The target is a transglutaminase-like superfamily protein from Micrococcaceae.

Target sequence: MSLPISRQPTVVPRRLFRFRTHAAVGVAWVMTLLPPTLLRSVLHGLSHPHRSTNTRQARLMRAAVCAVSARCAGEGCLQRSIAAFMLCRMEGHSPGWKTGYQLEPFAAHAWIEVDGVPIDEPHRIRSYVPVLTVAQPGETSNK

The starting design is a 64-residue minibinder: SEADRRDKLLLAQDLAFRTNLRRKLREYTQAGDVGQARVHRFMLEGVLYNIPRIQARRRARAAA

Folding the sequences together gives this model.
């Protein structure tokens, strides 16, 4: 599927993008070892208040992470979400990040969001109860 | 209040989630699934951080 690209001002060479993707996956694995509140604080600190992410770019970053890591493509939702977030940051984008759950059937998950919409996740994720949240820049979570 | 009603529901959900997480963590640990056990421990620690904060929010409203 090919859509008109509204903007391509910062096309990164393919080799650099591959390197960043692998680096994001490796760093994300290490970050899965952090306590949850520390992880949230680190991701929040890496968030850039003047950068936003569109859905297309976030989808590309998530897909790239899954292409280089079988764990991220499969059962490694925490690592996948962190790696996608990190790759977005390396590429000049700043998405939201969340963990959450549903009780019936029992499931827990981690994902990135753009404008409140989970990226390439089943629709049911939208009704999950949030646990940890890193707001996308430009989203007001005060009040 | 609407805010307190939302927090009451959230607290009930988080408490139920905590129970399920402890069970799943035990199951994965016994099965030797280190990866799933680590993720479930992570999720458990997150909800354990949130529960007392919800309780404190509700107490503050009751005292106001």
């Amino acid at each position: 599927m090919s859509l008109p690209i509204s903007r391509q001002p910062t096309v990164v060479p393919r080799r650099l993008f591959r390197f960043r993707t692998h680096a994001a996956v490796g760093v994300a694995w290490v970050m899965t070892l952090l306590p949850p509140t520390l992880l949230r604080s680190v991701l929040h600190g890496l968030s850039h208040p003047h950068r936003s992410t569109n859905t297309r770019q976030a989808r590309l970053m998530r897909a790239a992470v899954c292409a280089v890591s079988a764990r991220c493509a499969g059962e490694g939702c925490l690592q996948r979400s962190i790696a996608a977030f990190m790759l977005c940051r390396m590429e000049g984008h700043s998405p939201g990040w969340k963990t959450g759950y549903q009780l019936e059937p029992f499931a827990a998950h981690a994902w990135i969001e753009v404008d409140g919409v989970p990226i390439d996740e089943p629709h049911r994720i939208r009704s999950y109860v949030p646990v940890l949240t890193v707001a996308q820049p430009g989203e007001t979570s005060n009040k | 209040s609407e805010a307190d009603r939302r927090d009451k529901l959230l607290l009930a959900q988080d408490l139920a989630f905590r129970t399920n997480l402890r069970r799943k963590l035990r199951e994965y640990t016994q099965a030797g699934d280190v990866g799933q056990a680590r993720v479930h421990r992570f999720m458990l620690e997150g909800v354990l951080y949130n529960i007392p904060r919800i309780q404190a929010r509700r107490r503050a409203r009751a005292a106001a």

The site spans target helices (P36, L39, R40, R71, C77, L78), strands (Y101, A108, H109, V131, L132) and loops (E75, L103, F106), and the binder meets it with two helices. All structures here are modeled, so every effect on binding is a prediction, not a measurement. Each variant is built on and compared with the current lead, initially the starting design. Mutations always refer to binder residues.

H40F+N50Y changes two helix 2 residues: H40 grazes target F106, and N50 hydrogen-bonds to the backbone of target V131. Computed binding goes down. F40 stays peripheral, while Y50 rests against target V131 and L132, packing that probably fails to repay the lost hydrogen bond.

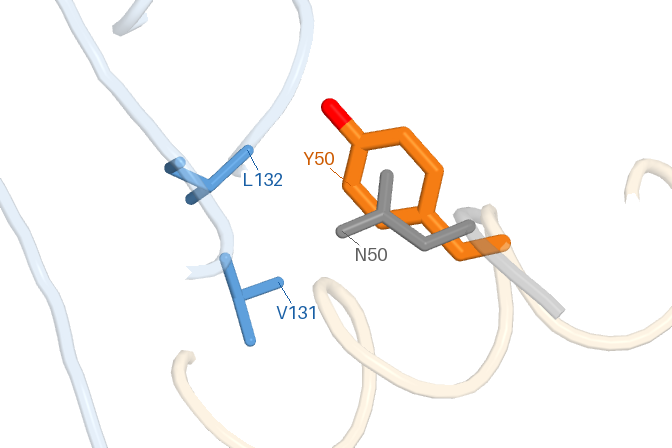
N50Y beside target V131 and L132, with the old side chain gray, the new one orange and target residues blue. Dashes in these pictures mark polar contacts in a single prediction; the text follows the consensus of the predictions, so the two can differ.

In L10V+D14M+R38L, L10 lies at the edge of the site, D14 hydrogen-bonds to target Y101, and R38 leans on target L33. The combination is predicted to be very harmful, and no reliable bound arrangement emerges. Methionine cannot reproduce aspartate's side-chain hydrogen bond, which may contribute.

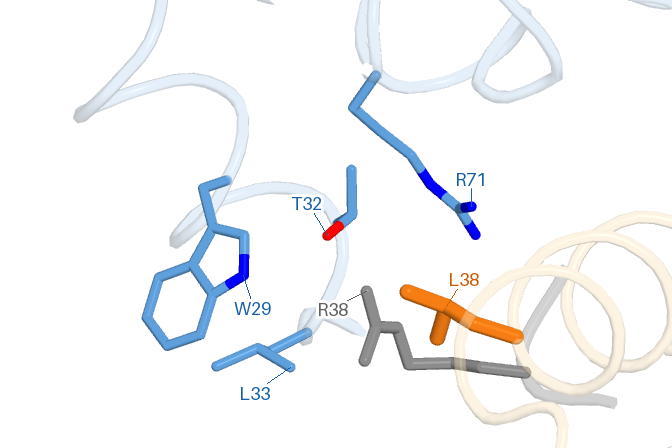
R38L with target W29, T32, L33 and R71.

L10F+A16L+E45K alters the peripheral L10 along with A16, which touches target L103, and E45, which touches target P36. By the model, this variant is far less likely to bind. Its placement is uncertain, so contacts cannot distinguish the effects of added bulk and reversed charge.

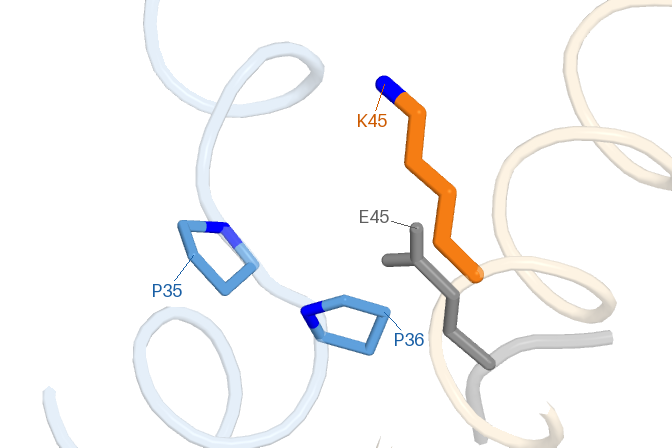
E45K near target P35 and P36.

D14F+F42Q replaces the aspartate bonded to target Y101 and the helix 2 ring nestled among target P36, L39, L78 and L132. Computed binding drops sharply, with no dependable pose. Polar glutamine plausibly suits that hydrophobic pocket poorly, though D14F may share the blame.

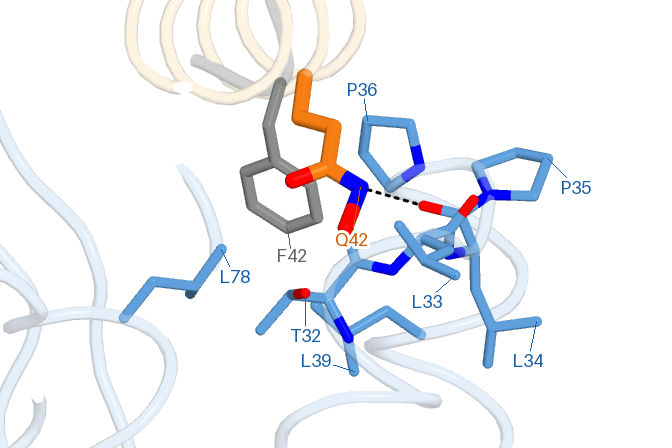
F42Q among target residues including P36, L39 and L78.

Q13W+F42I puts a branched hydrophobic residue in the same pocket and enlarges Q13, which contacts target Y101 and L103. A much weaker binder is expected, and the model cannot place it with confidence. Hydrophobicity alone may be insufficient at binder position 42, although the tryptophan could also interfere.

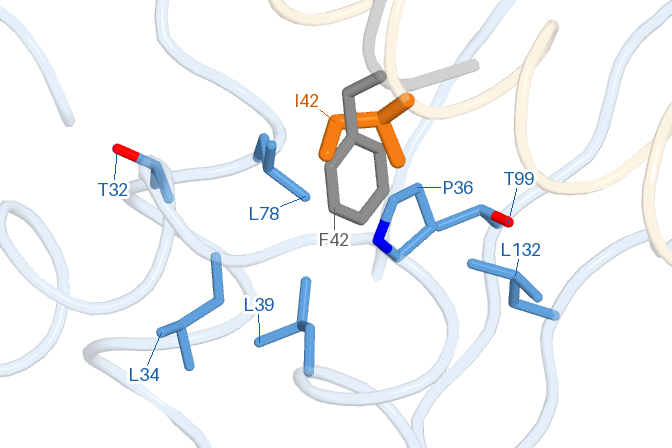
F42I with target P36, L39, L78 and L132.

H40Y+Y49F changes the histidine skimming target F106 and removes the hydroxyl from Y49, which lies against target T37. The pair is predicted to be strongly harmful. Y40 only brushes the target, and F49 has no lasting contact, suggesting that tyrosine helps seat this end of helix 2.

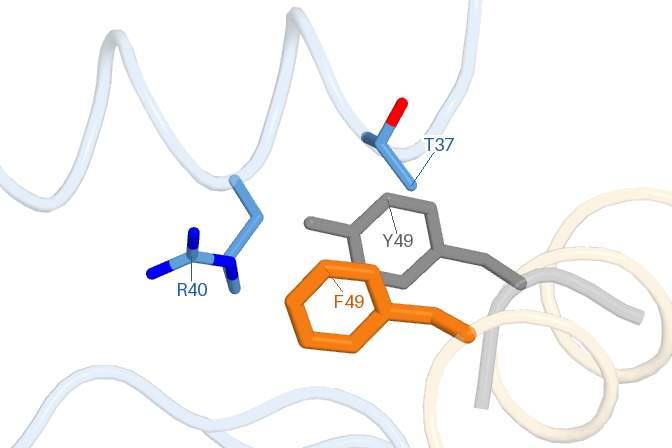
Y49F beside target T37 and R40.

F17L+F42D removes two rings: F17, on helix 1 against target Y101, F106 and A108, and F42 in its pocket. Computed binding falls steeply, leaving no convincing complex. Burying a negative charge among the target's leucines is a likely cost.

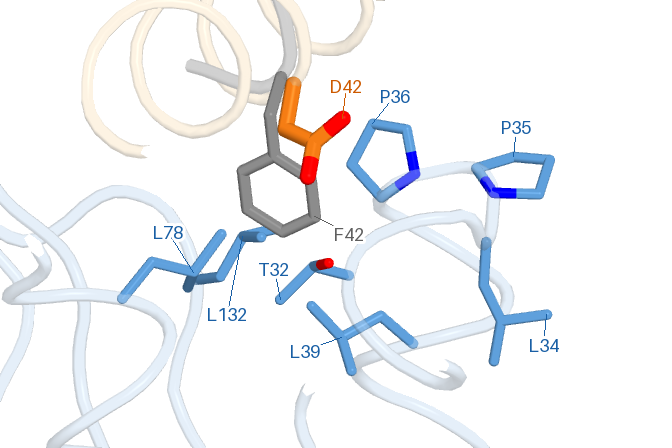
F42D surrounded by target P36, L39, L78 and L132.

L21P+F42Y+G46P changes L21, which touches target F106, the pocket residue F42, and G46, which scarcely reaches target P36 and V131. The model makes binding much less likely. In a shifted pose, Y42 keeps the pocket and hydrogen-bonds to the backbone of target L34, P46 gains packing, and P21 loses contact. A proline within each helix probably distorts the scaffold, outweighing the added contacts.

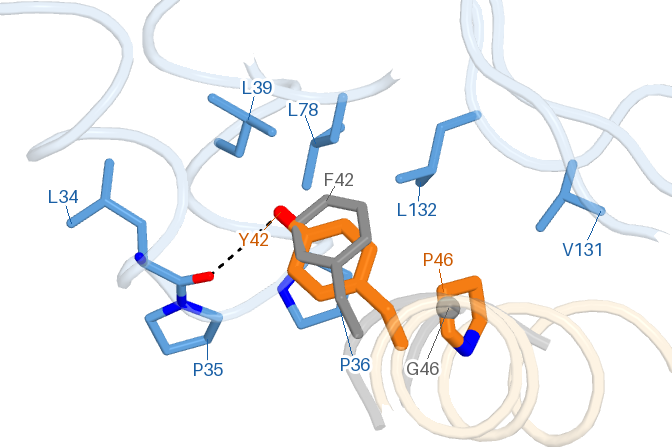
F42Y+G46P with target L34, P36, L39, L78, V131 and L132.

L10F+D14S+N50H enlarges the peripheral L10 and replaces D14 and N50, the hydrogen-bond partners of target Y101 and V131. This is expected to be a far weaker binder. No trustworthy pose results, perhaps because polar attachments on both helices are disturbed together.

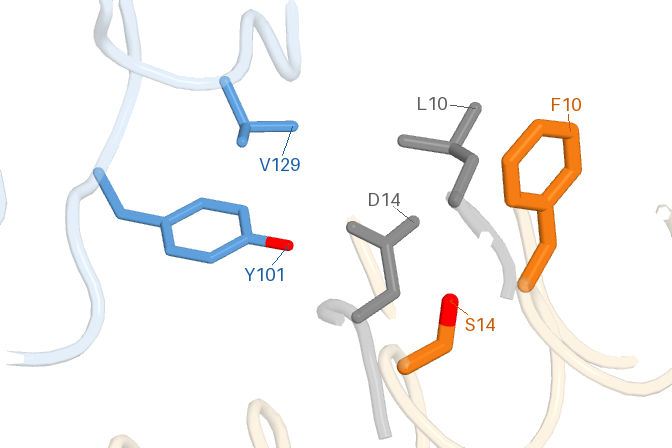
D14S+L10F near target Y101 and V129.

K24M+R38Y+N50W exchanges polar residues that meet target F106, L33 and V131, respectively, for more hydrophobic ones. Computed binding goes down heavily. The complex is too uncertain for contacts to explain why.

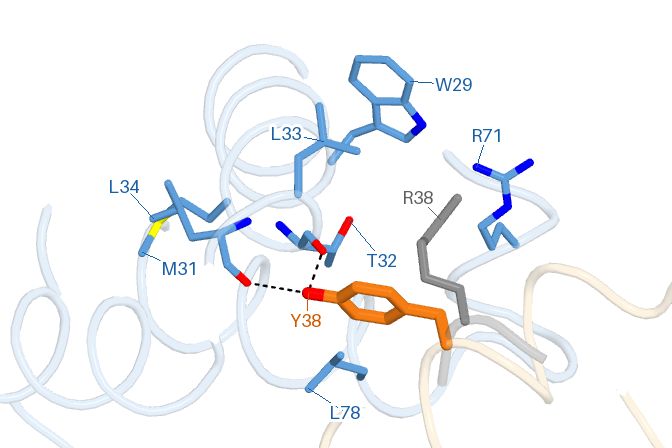
R38Y with target W29, T32, L33, R71 and L78.

A16M+G35E enlarges A16, next to target L103, and G35, a helix 2 residue with no stable target contact. The mutations are predicted to be very harmful together. The binder finds no settled position; crowding is possible, but neither change is tested alone.

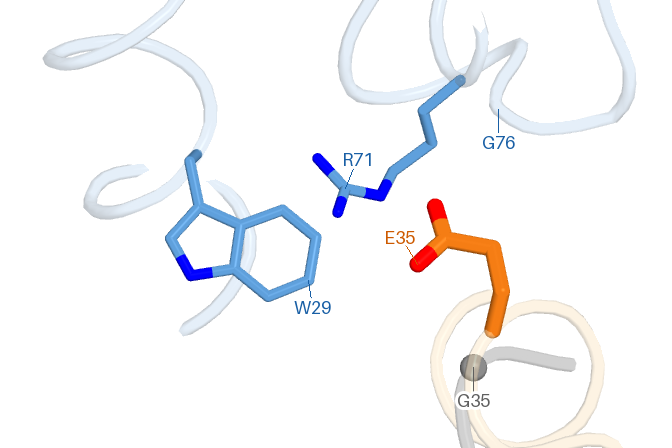
G35E near target W29, R71 and G76.

F17K+V47M replaces the ring lying against target Y101, F106 and A108, plus a valine just reaching target V131. The pair is predicted to be harmless, with binding about unchanged, and is not carried forward. K17 retains contact with target Y101, while M47 remains marginal. The pose shifts: binder Q13 loses its contacts, and binder Q36 hydrogen-bonds to the backbone of target E75. The F17 ring thus appears dispensable, perhaps because the binder can settle differently.

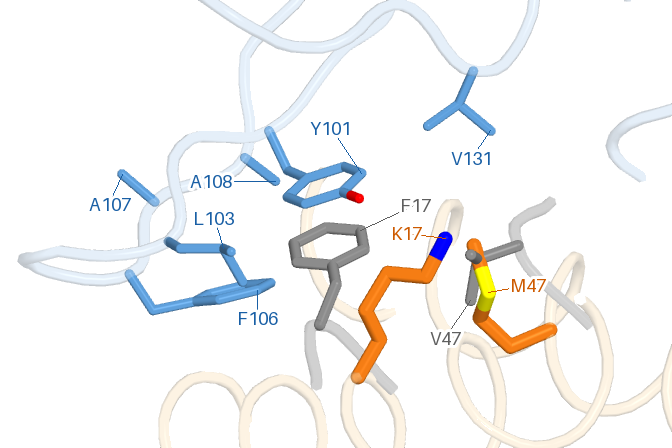
F17K+V47M with target Y101, F106, A108 and V131.

F17W+N20I enlarges that same ring and makes N20, which touches target F106, hydrophobic. Binding becomes far less likely by the model, which offers no reliable pose. Tryptophan may be too large here, though N20I could also matter.

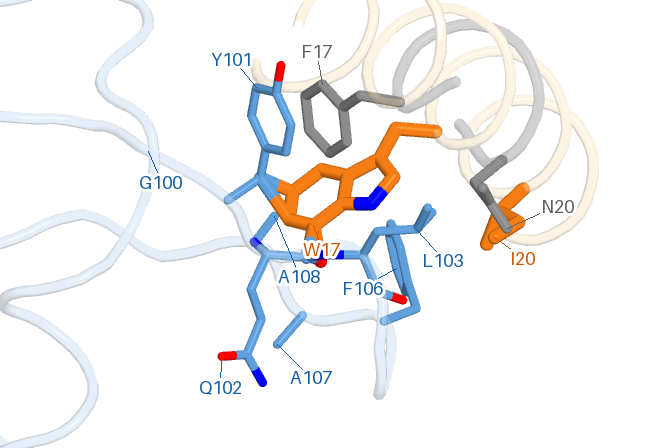
F17W+N20I beside target Y101, L103, F106 and A108.

Q13W+D14V changes the neighboring helix 1 residues that both hydrogen-bond to target Y101. Computed binding drops a long way, and no clear arrangement remains. A bulky ring beside valine, a poor helix former, may fit badly against the target strand.

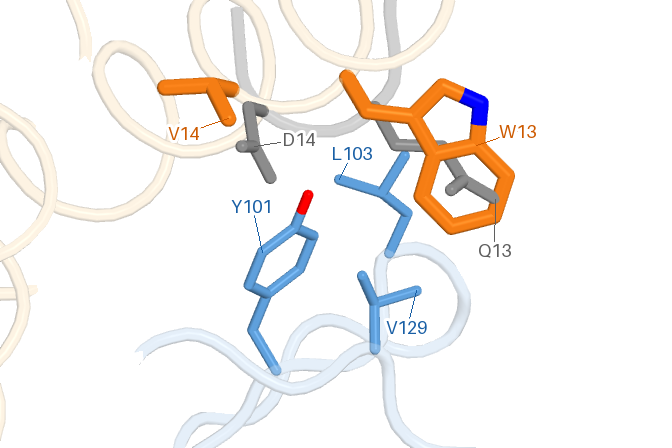
Q13W+D14V with target Y101, L103 and V129.

R38D+G46H reverses the charge of R38, which rests on target L33, and adds a side chain at G46, barely in reach of target P36 and V131. The pair is predicted to be helpful and becomes the current lead. D38 forms a salt bridge with target R71, and H46 fits against target P36 and L132. The pose shifts, costing binder Q13 its contacts and bringing binder D33 near the like-charged target E75. Charge pairing and filled space probably outweigh those costs, but their shares cannot be separated.

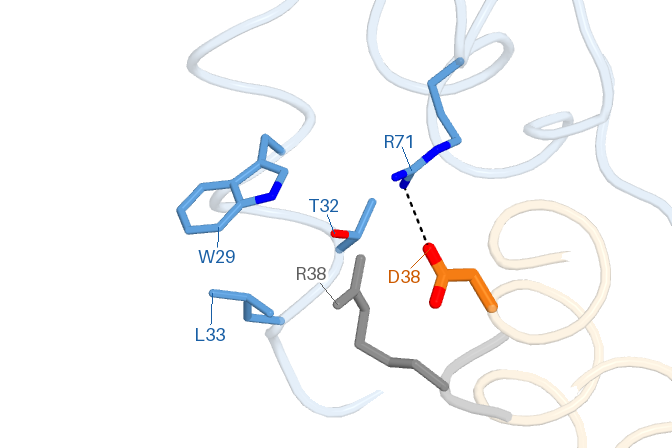
R38D with target W29, T32, L33 and R71.

D14H+F17A+V39F is made on this new lead, where D14 has no persistent contact, F17 touches target Y101, L103 and F106, and V39 sits against target C77, L78, A108 and H109. Computed binding goes up, and all three mutations join the current lead. H14 hydrogen-bonds to and packs against target Y101, A17 still touches that tyrosine, and binder Q13 regains its contacts. F39 meets the same residues as valine did, while binder D38 loses its salt bridge. Plausibly, helix 1 reseats along the target strand while the larger F39 fills its hollow better, although no mutation earns the credit alone.

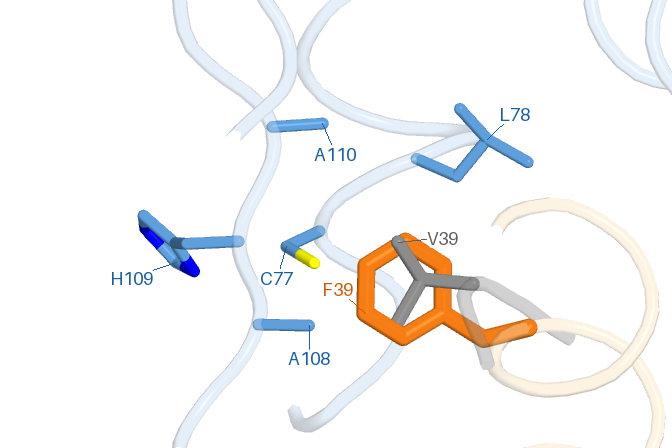
V39F among target C77, L78, A108, H109 and A110.

N20Y+G35A+N50Y alters N20, against target F106, G35, now grazing target R71, and N50, which hydrogen-bonds to target R40 and the V131 backbone. This variant is expected to be a weaker binder, so the current lead stays. Y20 adds contact with target L103 and A35 meets target R71, but Y50 merely rests on target V131, and binder H46 lets go of target R40. Losing this polar network probably costs more than the extra packing returns.

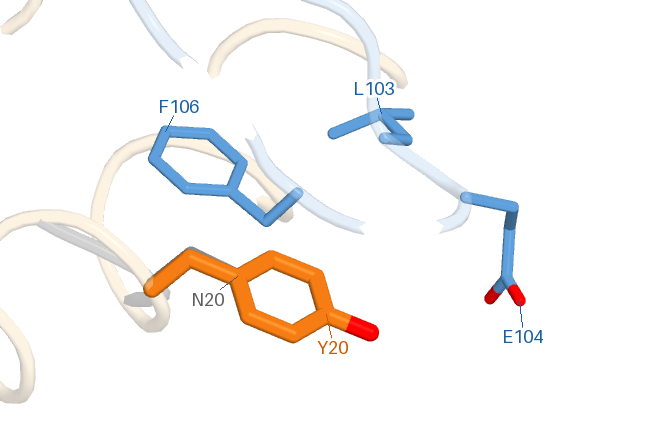
N20Y beside target L103, E104 and F106.

The best design overall carries D14H+F17A+R38D+V39F+G46H. Its interface is modeled with confidence, and it is predicted to bind far better than the starting design.

Final sequence: SEADRRDKLLLAQHLAARTNLRRKLREYTQAGDVGQADFHRFMLEHVLYNIPRIQARRRARAAA

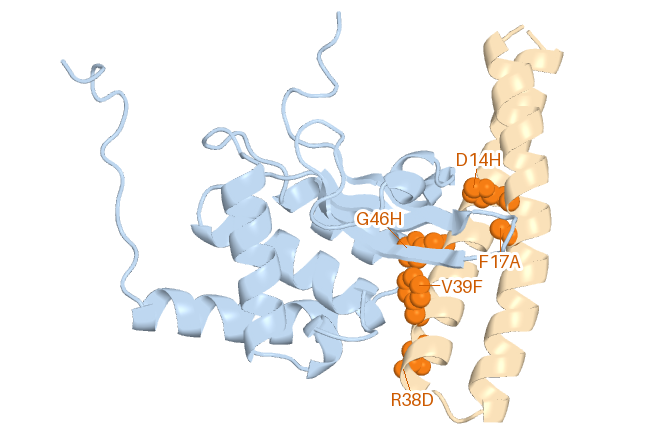
The final complex, with the target pale blue, the binder pale orange and side chains that differ from the start as orange spheres.

The predictions favor a hydrophobic center on binder helix 2: F42 against target L39 and L78, F39 against target C77, L78, A108 and H109, and M43 across the target strands. Beside it, they favor side chains able to hydrogen-bond, with binder H46 and N50 engaging target R40, N50 also reaching the target V131 backbone, and binder Y49 lying over target P36, T37 and R40. Aspartate is accommodated at binder position 38, although its salt bridge does not persist.

On helix 1, the favored arrangement has Q13 and H14 hydrogen-bonding to target Y101, small residues at positions 16 and 17, and N20, L21 and K24 around target F106.

Because the mutations come in groups, each single-position preference is an inference. With that caution, the predictions argue against replacing binder F42, putting aromatic residues at binder position 50, placing tryptophan at binder positions 13 or 17, and introducing proline within the helices.